# Designing a minibinder for corrinoid adenosyltransferase

The target is corrinoid adenosyltransferase from Desulfatibacillum.

Target sequence: MSIYTGGGDKGKTSLLSGERVSKADPRVEAYGTLDELTAQLGVCRAQLNQFPACAPFAGMIVNIQRDLFRVGMQLSSSPKYWSKLSAPINSDDIQSLEQAIDALEKAFGLPGFFVSPGRTLAGASLHVARTICRRAERQAWAAAGDVESYALILKYINRLSDLLFSLSWTAEIRILLTEELSHGNHDAHL

Starting binder: DKEFEEIIKMLESDDEKEVRKGIIRAIFYIRSDDEEIDEDDIKKAKEIIKEVLSKEDFTYLLYVV

In silico complex, binder last:
């Protein structure tokens, strides 16, 4: 089986329902941006795994990537079919994001000042993921025909951008501390 | 250096939240592009951070979510 089929060459694509729509359809835009976000989170995960102090954050990202697949399944279908999906987003998924934010804030809180990205590669990559997430949220709002049906997935995406901010802040601080406290000891195996 | 002295006071505080803020201010101070920062002050800040992070109450900052 080839990776290409030619079915998209006329500017159309299929939703999960089988409905053929324009590749510019707002649901296609939102789904595509969630795919982009998932890929960017893969970059973040690989970078975080280089630092033992950030390994739990890579685990959080794996769970987020699984959630984003679930959001995509809903965005690429109609709400009346969501009860037939194996795992639509629910309020517990949002509570998990909120619990992660609370845990991160216990360590280093939030900045009381404007923070420019760029002190660490992982921190910068997480900020890129955050901005993609914000774009996905705008596109999901544009795709939402009935806002009440979409409320949970919209809230999930919104809260995810908050988590990515807290994660970039905490991970960057942990990486900087690791680097500076090891540099003063040439033979450090910490 | 006023900023350095403020950072040291925060790191030596009895208030855990102040110590955490002190750690953040210290690492940004150390990583500053400001060439006027005394290298001896940087070394002292690093040593105090190491001492703080060796305490049981603060080891979670590097190792636990």
């Amino acid at each position: 089986m080839s990776i290409y089929t030619g079915g998209g060459d006329k500017g159309k694509t299929s939703l999960l329902s089988g409905e053929r729509v324009s590749k510019a359809d707002p649901r296609v835009e939102a789904y595509g941006t969630l795919d982009e976000l998932t890929a960017q989170l893969g970059v973040c995960r690989a970078q975080l795994n280089q630092f033992p102090a950030c390994a739990p954050f890579a685990g959080m990202i794996v769970n987020i990537q699984r959630d984003l697949f679930r959001v995509g399944m809903q965005l690429s279908s109609s709400p009346k079919y969501w009860s037939k999906l194996s795992a639509p987003i629910n309020s517990d998924d949002i509570q998990s994001l909120e619990q992660a934010i609370d845990a991160l804030e216990k360590a280093f809180g939030l900045p009381g000042f404007f923070v420019s990205p760029g002190r660490t590669l992982a921190g910068a990559s997480l900020h890129v993921a955050r901005t993609i997430c914000r774009r996905a949220e705008r596109q999901a709002w544009a795709a939402a025909g009935d806002v009440e049906s979409y409320a949970l997935i919209l809230k999930y995406i919104n809260r995810l951008s908050d988590l990515l901010f807290s994660l970039s802040w905490t991970a960057e601080i942990r990486i900087l501390l690791t680097e500076e406290l090891s540099h003063g000891n040439h033979d450090a195996h910490l | 250096d006023k900023e350095f002295e403020e950072i040291i006071k925060m790191l030596e505080s009895d208030d855990e939240k102040e110590v955490r803020k002190g750690i953040i201010r210290a690492i940004f101070y150390i990583r500053s592009d400001d060439e006027e920062i005394d290298e001896d002050d940087i070394k002292k800040a690093k040593e105090i951070i190491k001492e703080v992070l060796s305490k049981e109450d603060f080891t979670y900052l590097l190792y636990v979510v």

All structures and binding outcomes here are predictions from modelled complexes, not measurements.

## Phenylalanine 28 to methionine, arginine 31 to isoleucine

Predict how these binder replacements affect complex formation.

Result: Complex formation is predicted to be disfavoured, so the starting design remains the current lead. In the binder's second helix, Met28 loses phenylalanine's contacts with target Phe113 and Leu176. Ile31 still packs but cannot form salt bridges with target Glu179 and Glu180. Either loss could matter.

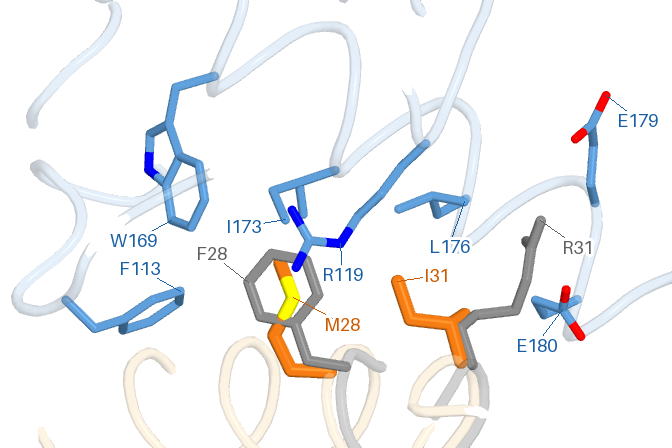
Phenylalanine 28 to methionine and arginine 31 to isoleucine near target Phe113, Trp169 and Glu180, with old side chains gray, new ones orange and target residues blue. The close-ups each come from a single predicted structure, whose polar contacts are dashed; only those that persist from model to model count as bonds in the text.

## Phenylalanine 28 to valine, leucine 61 to tryptophan

Up, down or flat: where does predicted binding go?

Result: Down. Val28 touches target Phe113 and Val115 but seems too short to reach Arg119, Trp169 and Leu176. In the fourth helix, Trp61 keeps contact with target Phe108 and hydrogen-bonds to Ala107, but loses the backbone bond to Arg174.

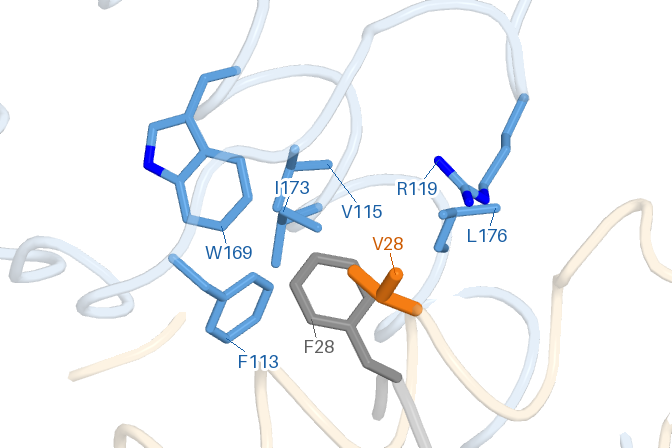
Phenylalanine 28 to valine near target Phe113, Val115 and Trp169.

## Leucine 61 to tyrosine, tyrosine 63 to serine

Is this design a weaker or stronger partner for the target?

Result: Weaker, the prediction suggests. Tyr61 trades target Ala107 for Leu177, while position 63 only grazes the target either way. Binder Lys46 also loses its salt bridge to target Glu180, so the ring may be shifting the fit.

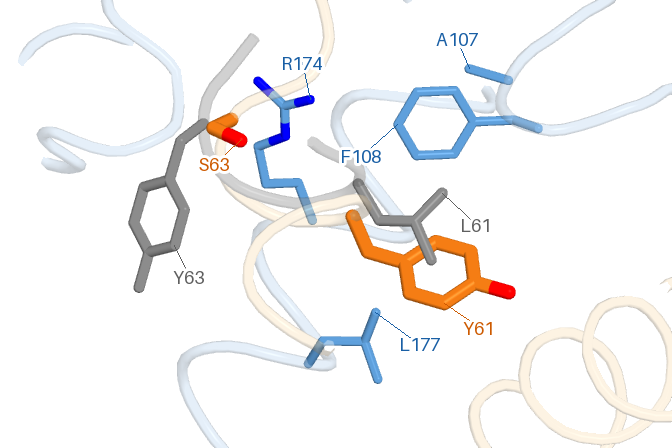
Leucine 61 to tyrosine and tyrosine 63 to serine near target Phe108 and Arg174.

## Isoleucine 24 to valine, valine 65 to leucine

Assess whether this design is likely to gain or lose affinity.

Result: It is predicted to gain affinity and becomes the current lead. Val24 preserves packing against target Phe108, Trp169 and Ile173. At the binder's tip, Leu65 exchanges target Pro56 for Phe57, Met60, Ala103 and Leu104. Reaching this hydrophobic patch plausibly helps, although neither replacement is tested alone.

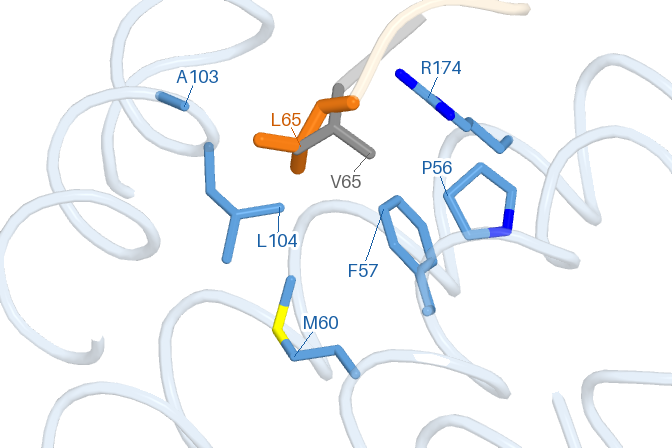
Valine 65 to leucine near target Phe57, Met60 and Leu104.

## Arginine 20 to tryptophan, isoleucine 49 to valine

Would the binder bind better or worse?

Result: Far worse in the prediction, with no reliable bound arrangement. In the current lead, Arg20 hydrogen-bonds to target Ala107's backbone, and Ile49, in the third helix, meets target Leu181. A rigid ring and a shorter side chain may disturb these contacts.

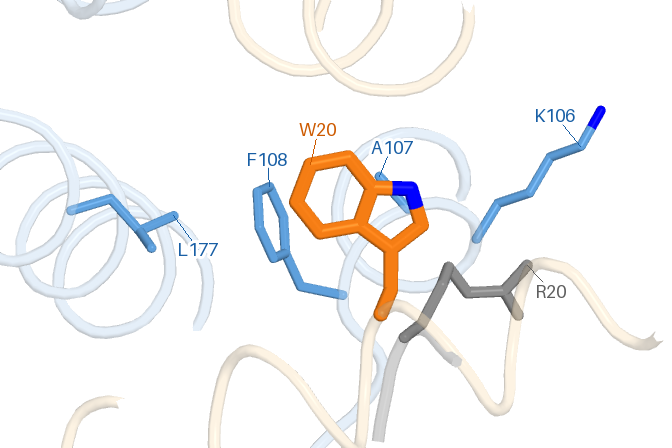
Arginine 20 to tryptophan near target Lys106 and Ala107.

## Arginine 20 to glutamine, isoleucine 27 to glutamate

Predict the effect on complex formation.

Result: It is predicted to be strongly disfavoured, and the binder's placement is uncertain. Gln20 shortens a hydrogen-bond donor. Ile27 normally rests against target Leu176, Leu177 and Glu180, where glutamate would put negative charge beside both hydrophobic groups and another acid.

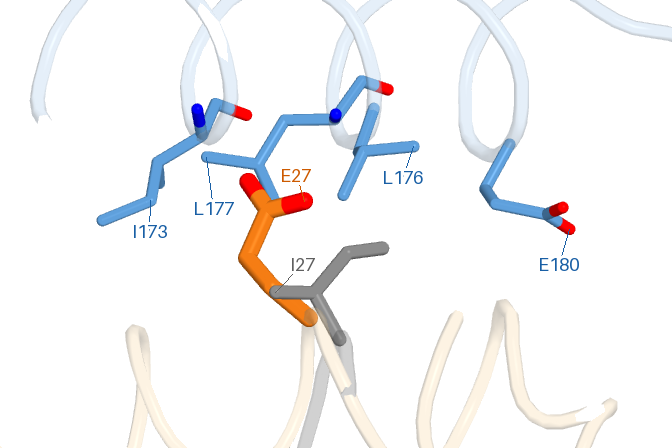
Isoleucine 27 to glutamate, laid onto the earlier pose, near target Leu176, Leu177 and Glu180.

## Isoleucine 23 to tyrosine, valine 24 to tryptophan, arginine 31 to histidine, leucine 62 to histidine

Does predicted binding go up, go down or stay flat?

Result: Sharply down, without a convincing complex. Binder Ile23 and Leu62 normally meet target Leu177, and Val24 sits against target Phe108 and Trp169. Rings may crowd these sites, while His31 probably forfeits arginine's salt bridges.

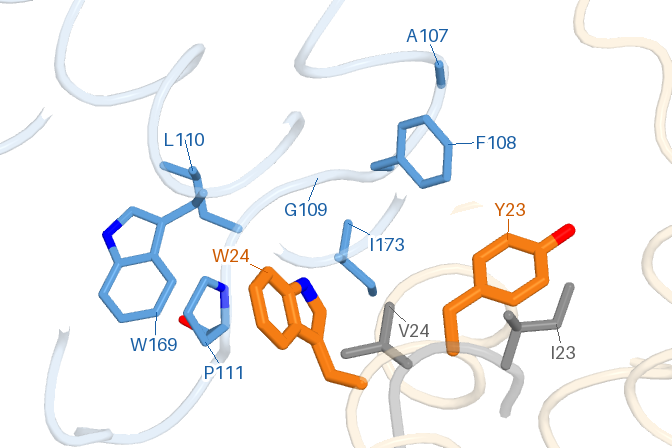
Valine 24 to tryptophan and isoleucine 23 to tyrosine near target Phe108 and Trp169.

## Arginine 20 to isoleucine, isoleucine 27 to lysine, isoleucine 30 to histidine, lysine 50 to tyrosine

Do these replacements make a weaker or stronger partner?

Result: Much weaker, as predicted, with no dependable pose. Ile20 has no side-chain hydrogen-bond donor, and Lys27 brings charge to the target's leucines. Packing by binder Ile30 on target Glu180, and binder Lys50 on target Leu181, may also suffer.

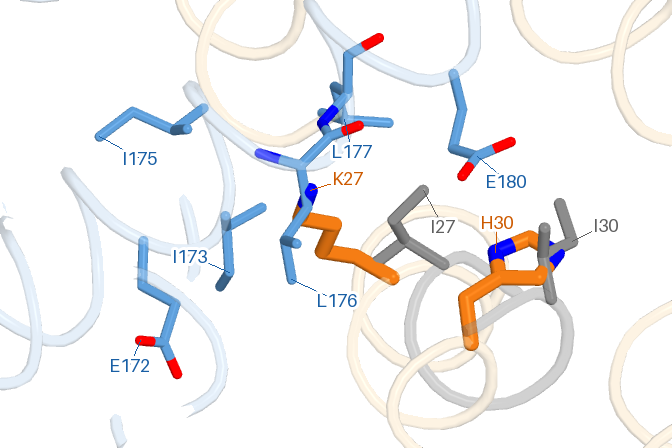
Isoleucine 27 to lysine and isoleucine 30 to histidine, overlaid on the earlier pose, near target Leu177 and Glu180.

## Arginine 20 to histidine, arginine 31 to valine

Assess whether affinity is likely to rise or fall.

Result: Likely neither; predicted affinity holds, and the current lead stays. His20 hydrogen-bonds to the backbone of target Lys106 and Ala107. Val31 gives up the salt bridges but packs against target Arg119, Leu176 and Glu180, suggesting that those bridges are dispensable here.

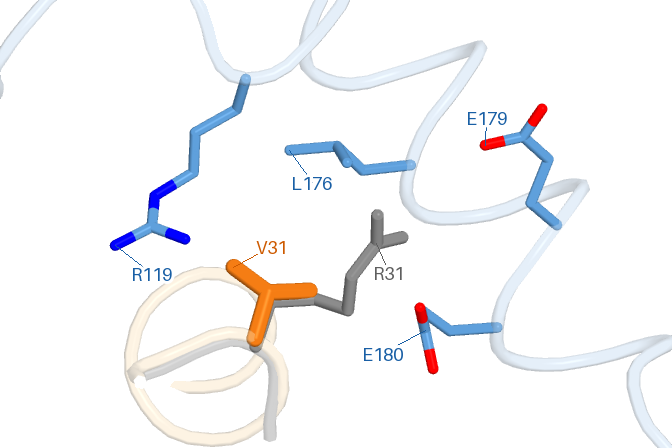
Arginine 31 to valine near target Arg119, Leu176 and Glu180.

## Isoleucine 30 to histidine, leucine 61 to tryptophan

Would this design bind better or worse?

Result: Much worse, by prediction, and no trustworthy pose emerges. Binder Ile30 normally packs against target Glu180, and Leu61 against target Ala107 and Phe108. Every design so far with a ring at 61 falls behind, hinting at limited room, though His30 may contribute.

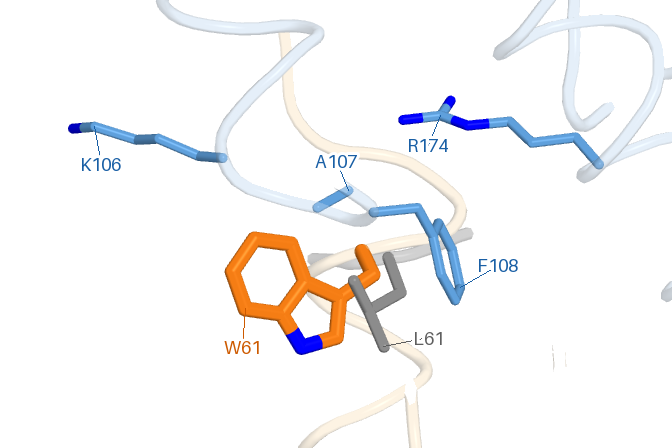
Leucine 61 to tryptophan near target Ala107 and Phe108.

## Arginine 20 to histidine, arginine 31 to phenylalanine, aspartate 33 to tryptophan, valine 64 to glutamine

Predict how complex formation responds.

Result: It is predicted to be heavily disfavoured. His20 now finds no stable contact. Phe31 reaches target Leu181 but lacks salt bridges, and binder Ile27 and Ile30 lose target Glu180, perhaps displaced by the ring. In the binder's loops, Trp33 only brushes the target, while Gln64 keeps the backbone bond to target Arg174.

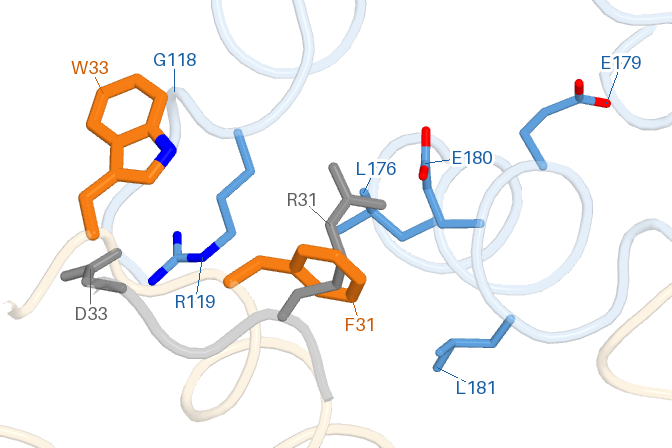
Arginine 31 to phenylalanine and aspartate 33 to tryptophan near target Arg119 and Glu180.

## Arginine 20 to valine, isoleucine 27 to leucine, leucine 61 to phenylalanine, leucine 65 to tryptophan

Is predicted binding up, down or flat?

Result: Far down. Val20 touches target Phe108 but loses the hydrogen bond to Ala107. Leu27 loses target Glu180, and Phe61 loses target Ala107 and Arg174. Trp65 keeps leucine's patch and adds target Pro56, apparently too little compensation.

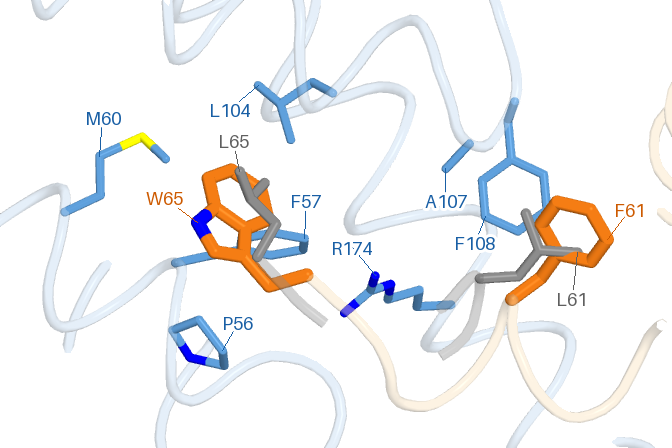
Leucine 65 to tryptophan and leucine 61 to phenylalanine near target Phe57, Met60 and Phe108.

## Arginine 20 to lysine, arginine 31 to leucine

Is this design a stronger or weaker partner?

Result: Apparently neither; it is predicted to roughly match the current lead, which stays. Lys20 donates a hydrogen bond to target Lys106's backbone. Leu31, like valine, packs against target Arg119, Leu176 and Glu180, possibly offsetting the missing salt bridges.

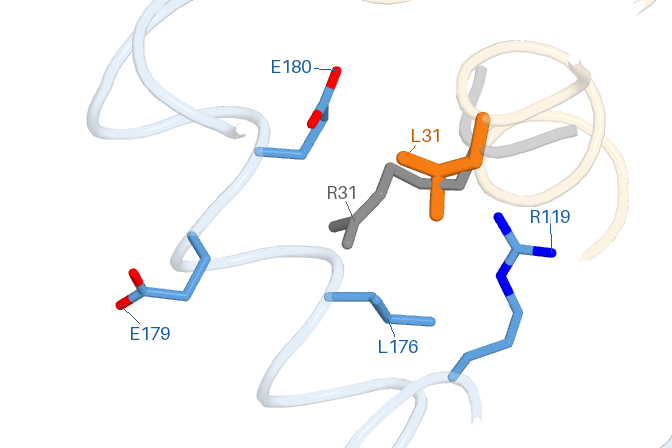
Arginine 31 to leucine near target Arg119, Leu176 and Glu180.

## Phenylalanine 58 to tyrosine, tyrosine 60 to tryptophan

Assess whether this pair gains or loses affinity.

Result: A gain is predicted, making this the current lead. Trp60 covers target Lys106 as well as Ala107, despite losing a backbone bond to Arg174, and binder Leu53 picks up target Leu177 and Leu181. Loop position 58 makes no lasting contact either way, so the broader ring at 60 is the likelier, though unproven, cause.

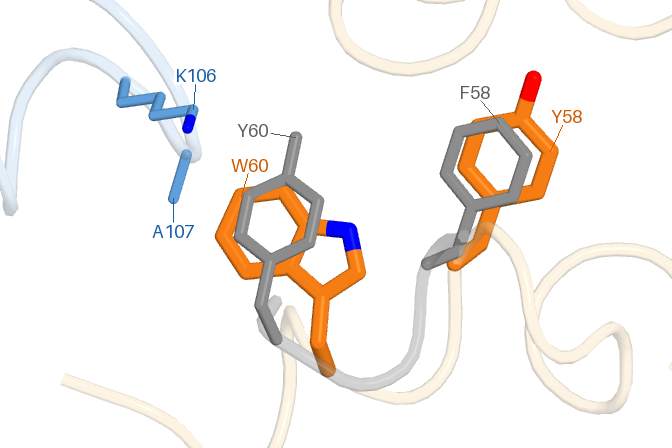
Tyrosine 60 to tryptophan and phenylalanine 58 to tyrosine, with target Lys106 and Ala107.

## Phenylalanine 28 to tyrosine, serine 32 to aspartate, lysine 46 to alanine, leucine 53 to histidine

Would binding be better or worse?

Result: It is expected to be far worse, with no credible pose. Tyr28 brings a hydroxyl into a largely hydrophobic site, Ala46 cannot pair with target Glu180, and His53 puts a polar ring by target Leu177 and Leu181. The replaced Ser32 only skims target Arg119.

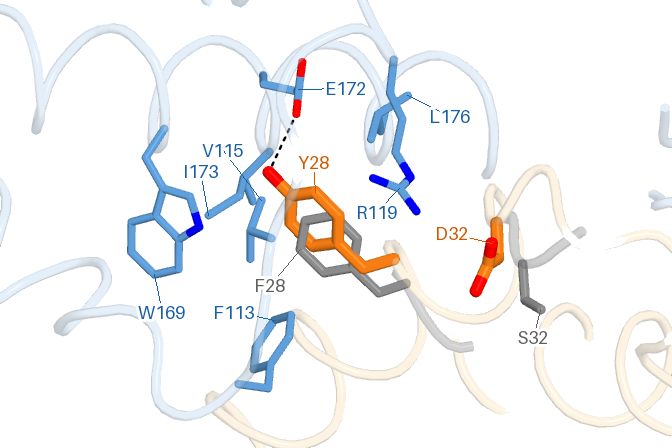
Phenylalanine 28 to tyrosine and serine 32 to aspartate near target Phe113, Arg119 and Trp169.

## Valine 24 to lysine, lysine 46 to histidine, lysine 50 to asparagine, tryptophan 60 to aspartate

Predict the consequence for complex formation.

Result: It is predicted to be greatly disfavoured, leaving the pose unresolved. Lys24 would bury charge among target Phe108, Trp169 and Ile173, and Asp60 removes the ring covering target Lys106 and Ala107. His46 and Asn50 may also weaken contacts with target Glu180 and Leu181.

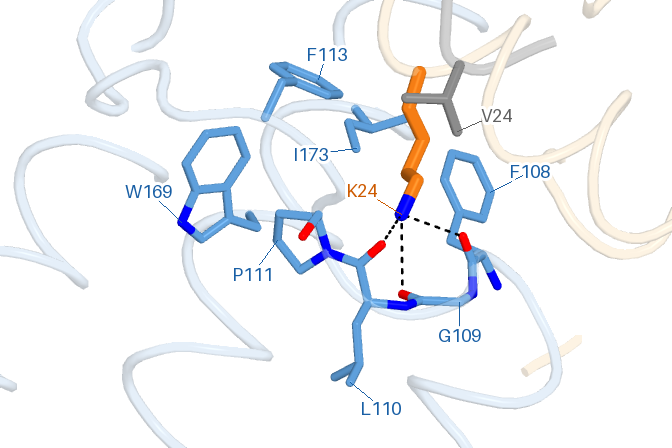
Valine 24 to lysine near target Phe108, Trp169 and Ile173.

## Valine 24 to alanine, isoleucine 27 to leucine, arginine 31 to glycine, tyrosine 63 to alanine

Up, down or flat: what is the predicted effect on binding?

Result: Steeply down. Ala24 loses target Phe108, Leu27 again loses target Glu180, and Gly31 supplies neither packing nor salt bridges. Ala63 gives up only glancing contacts. The second helix probably becomes underpacked, and glycine may also destabilize it.

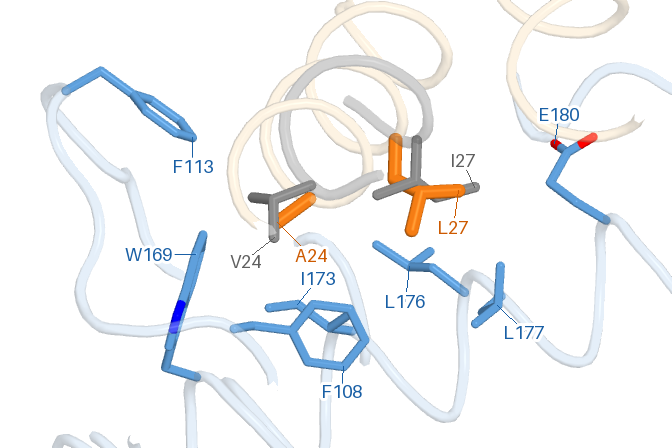
Isoleucine 27 to leucine and valine 24 to alanine near target Phe108, Leu177 and Glu180.

## Lysine 9 to alanine, phenylalanine 28 to leucine, lysine 50 to arginine, leucine 61 to valine

Does this make a weaker or stronger partner?

Result: Stronger in the prediction, so it becomes the current lead. Leu28 retains target Phe113, Arg119, Trp169 and Ile173, though not Val115. Val61 keeps leucine's contacts, Arg50 adds target Gly184 to Leu181, and position 9 remains off the interface. Binder Ile27 gains target Ile173, so smaller neighbours may allow closer seating, but no single replacement can be credited.

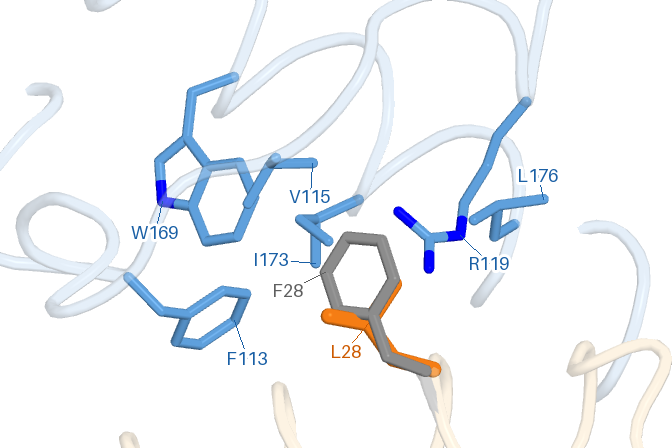
Phenylalanine 28 to leucine near target Phe113, Trp169 and Ile173.

## The final design

That last design is the best overall, with a confidently modelled interface and far better predicted binding than the start.

Final binder: DKEFEEIIAMLESDDEKEVRKGIVRAILYIRSDDEEIDEDDIKKAKEIIREVLSKEDYTWVLYVL

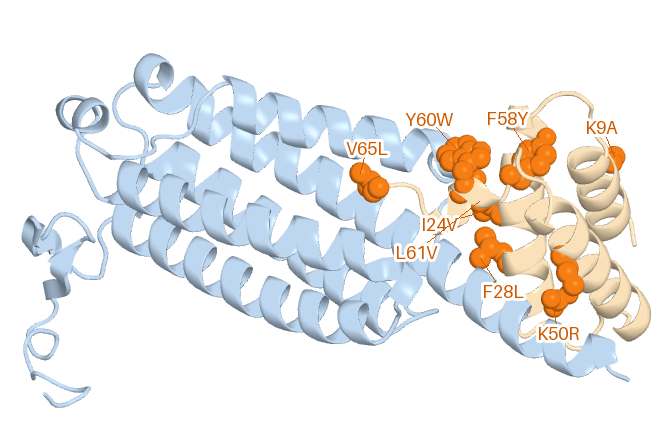
The final complex, with the target pale blue, the binder pale orange and changed side chains as orange spheres.

## What this target wants

The predictions favor a hydrophobic second helix on the binder: isoleucines at 23 and 27 against target Leu177, with Val24 and Leu28 against target Trp169 and Ile173. Position 20 appears to suit a hydrogen-bond donor that reaches the backbone of target Lys106 or Ala107. Position 31 can apparently use arginine's charge or aliphatic packing. In the third helix, Lys46 pairs with target Glu180, while Arg50 and Leu53 cover target Leu181.

Toward the binder's end, the predictions favor tryptophan at 60, a compact aliphatic residue at 61 and leucine at 65 for the target's Phe57 and Met60 patch, with backbone bonds to target Arg174 preserved. They argue against charge at 24 or 27, rings at 24 or 61, and removing most of the side chain at 24 or 31. Because replacements always come in groups, each preference remains an inference.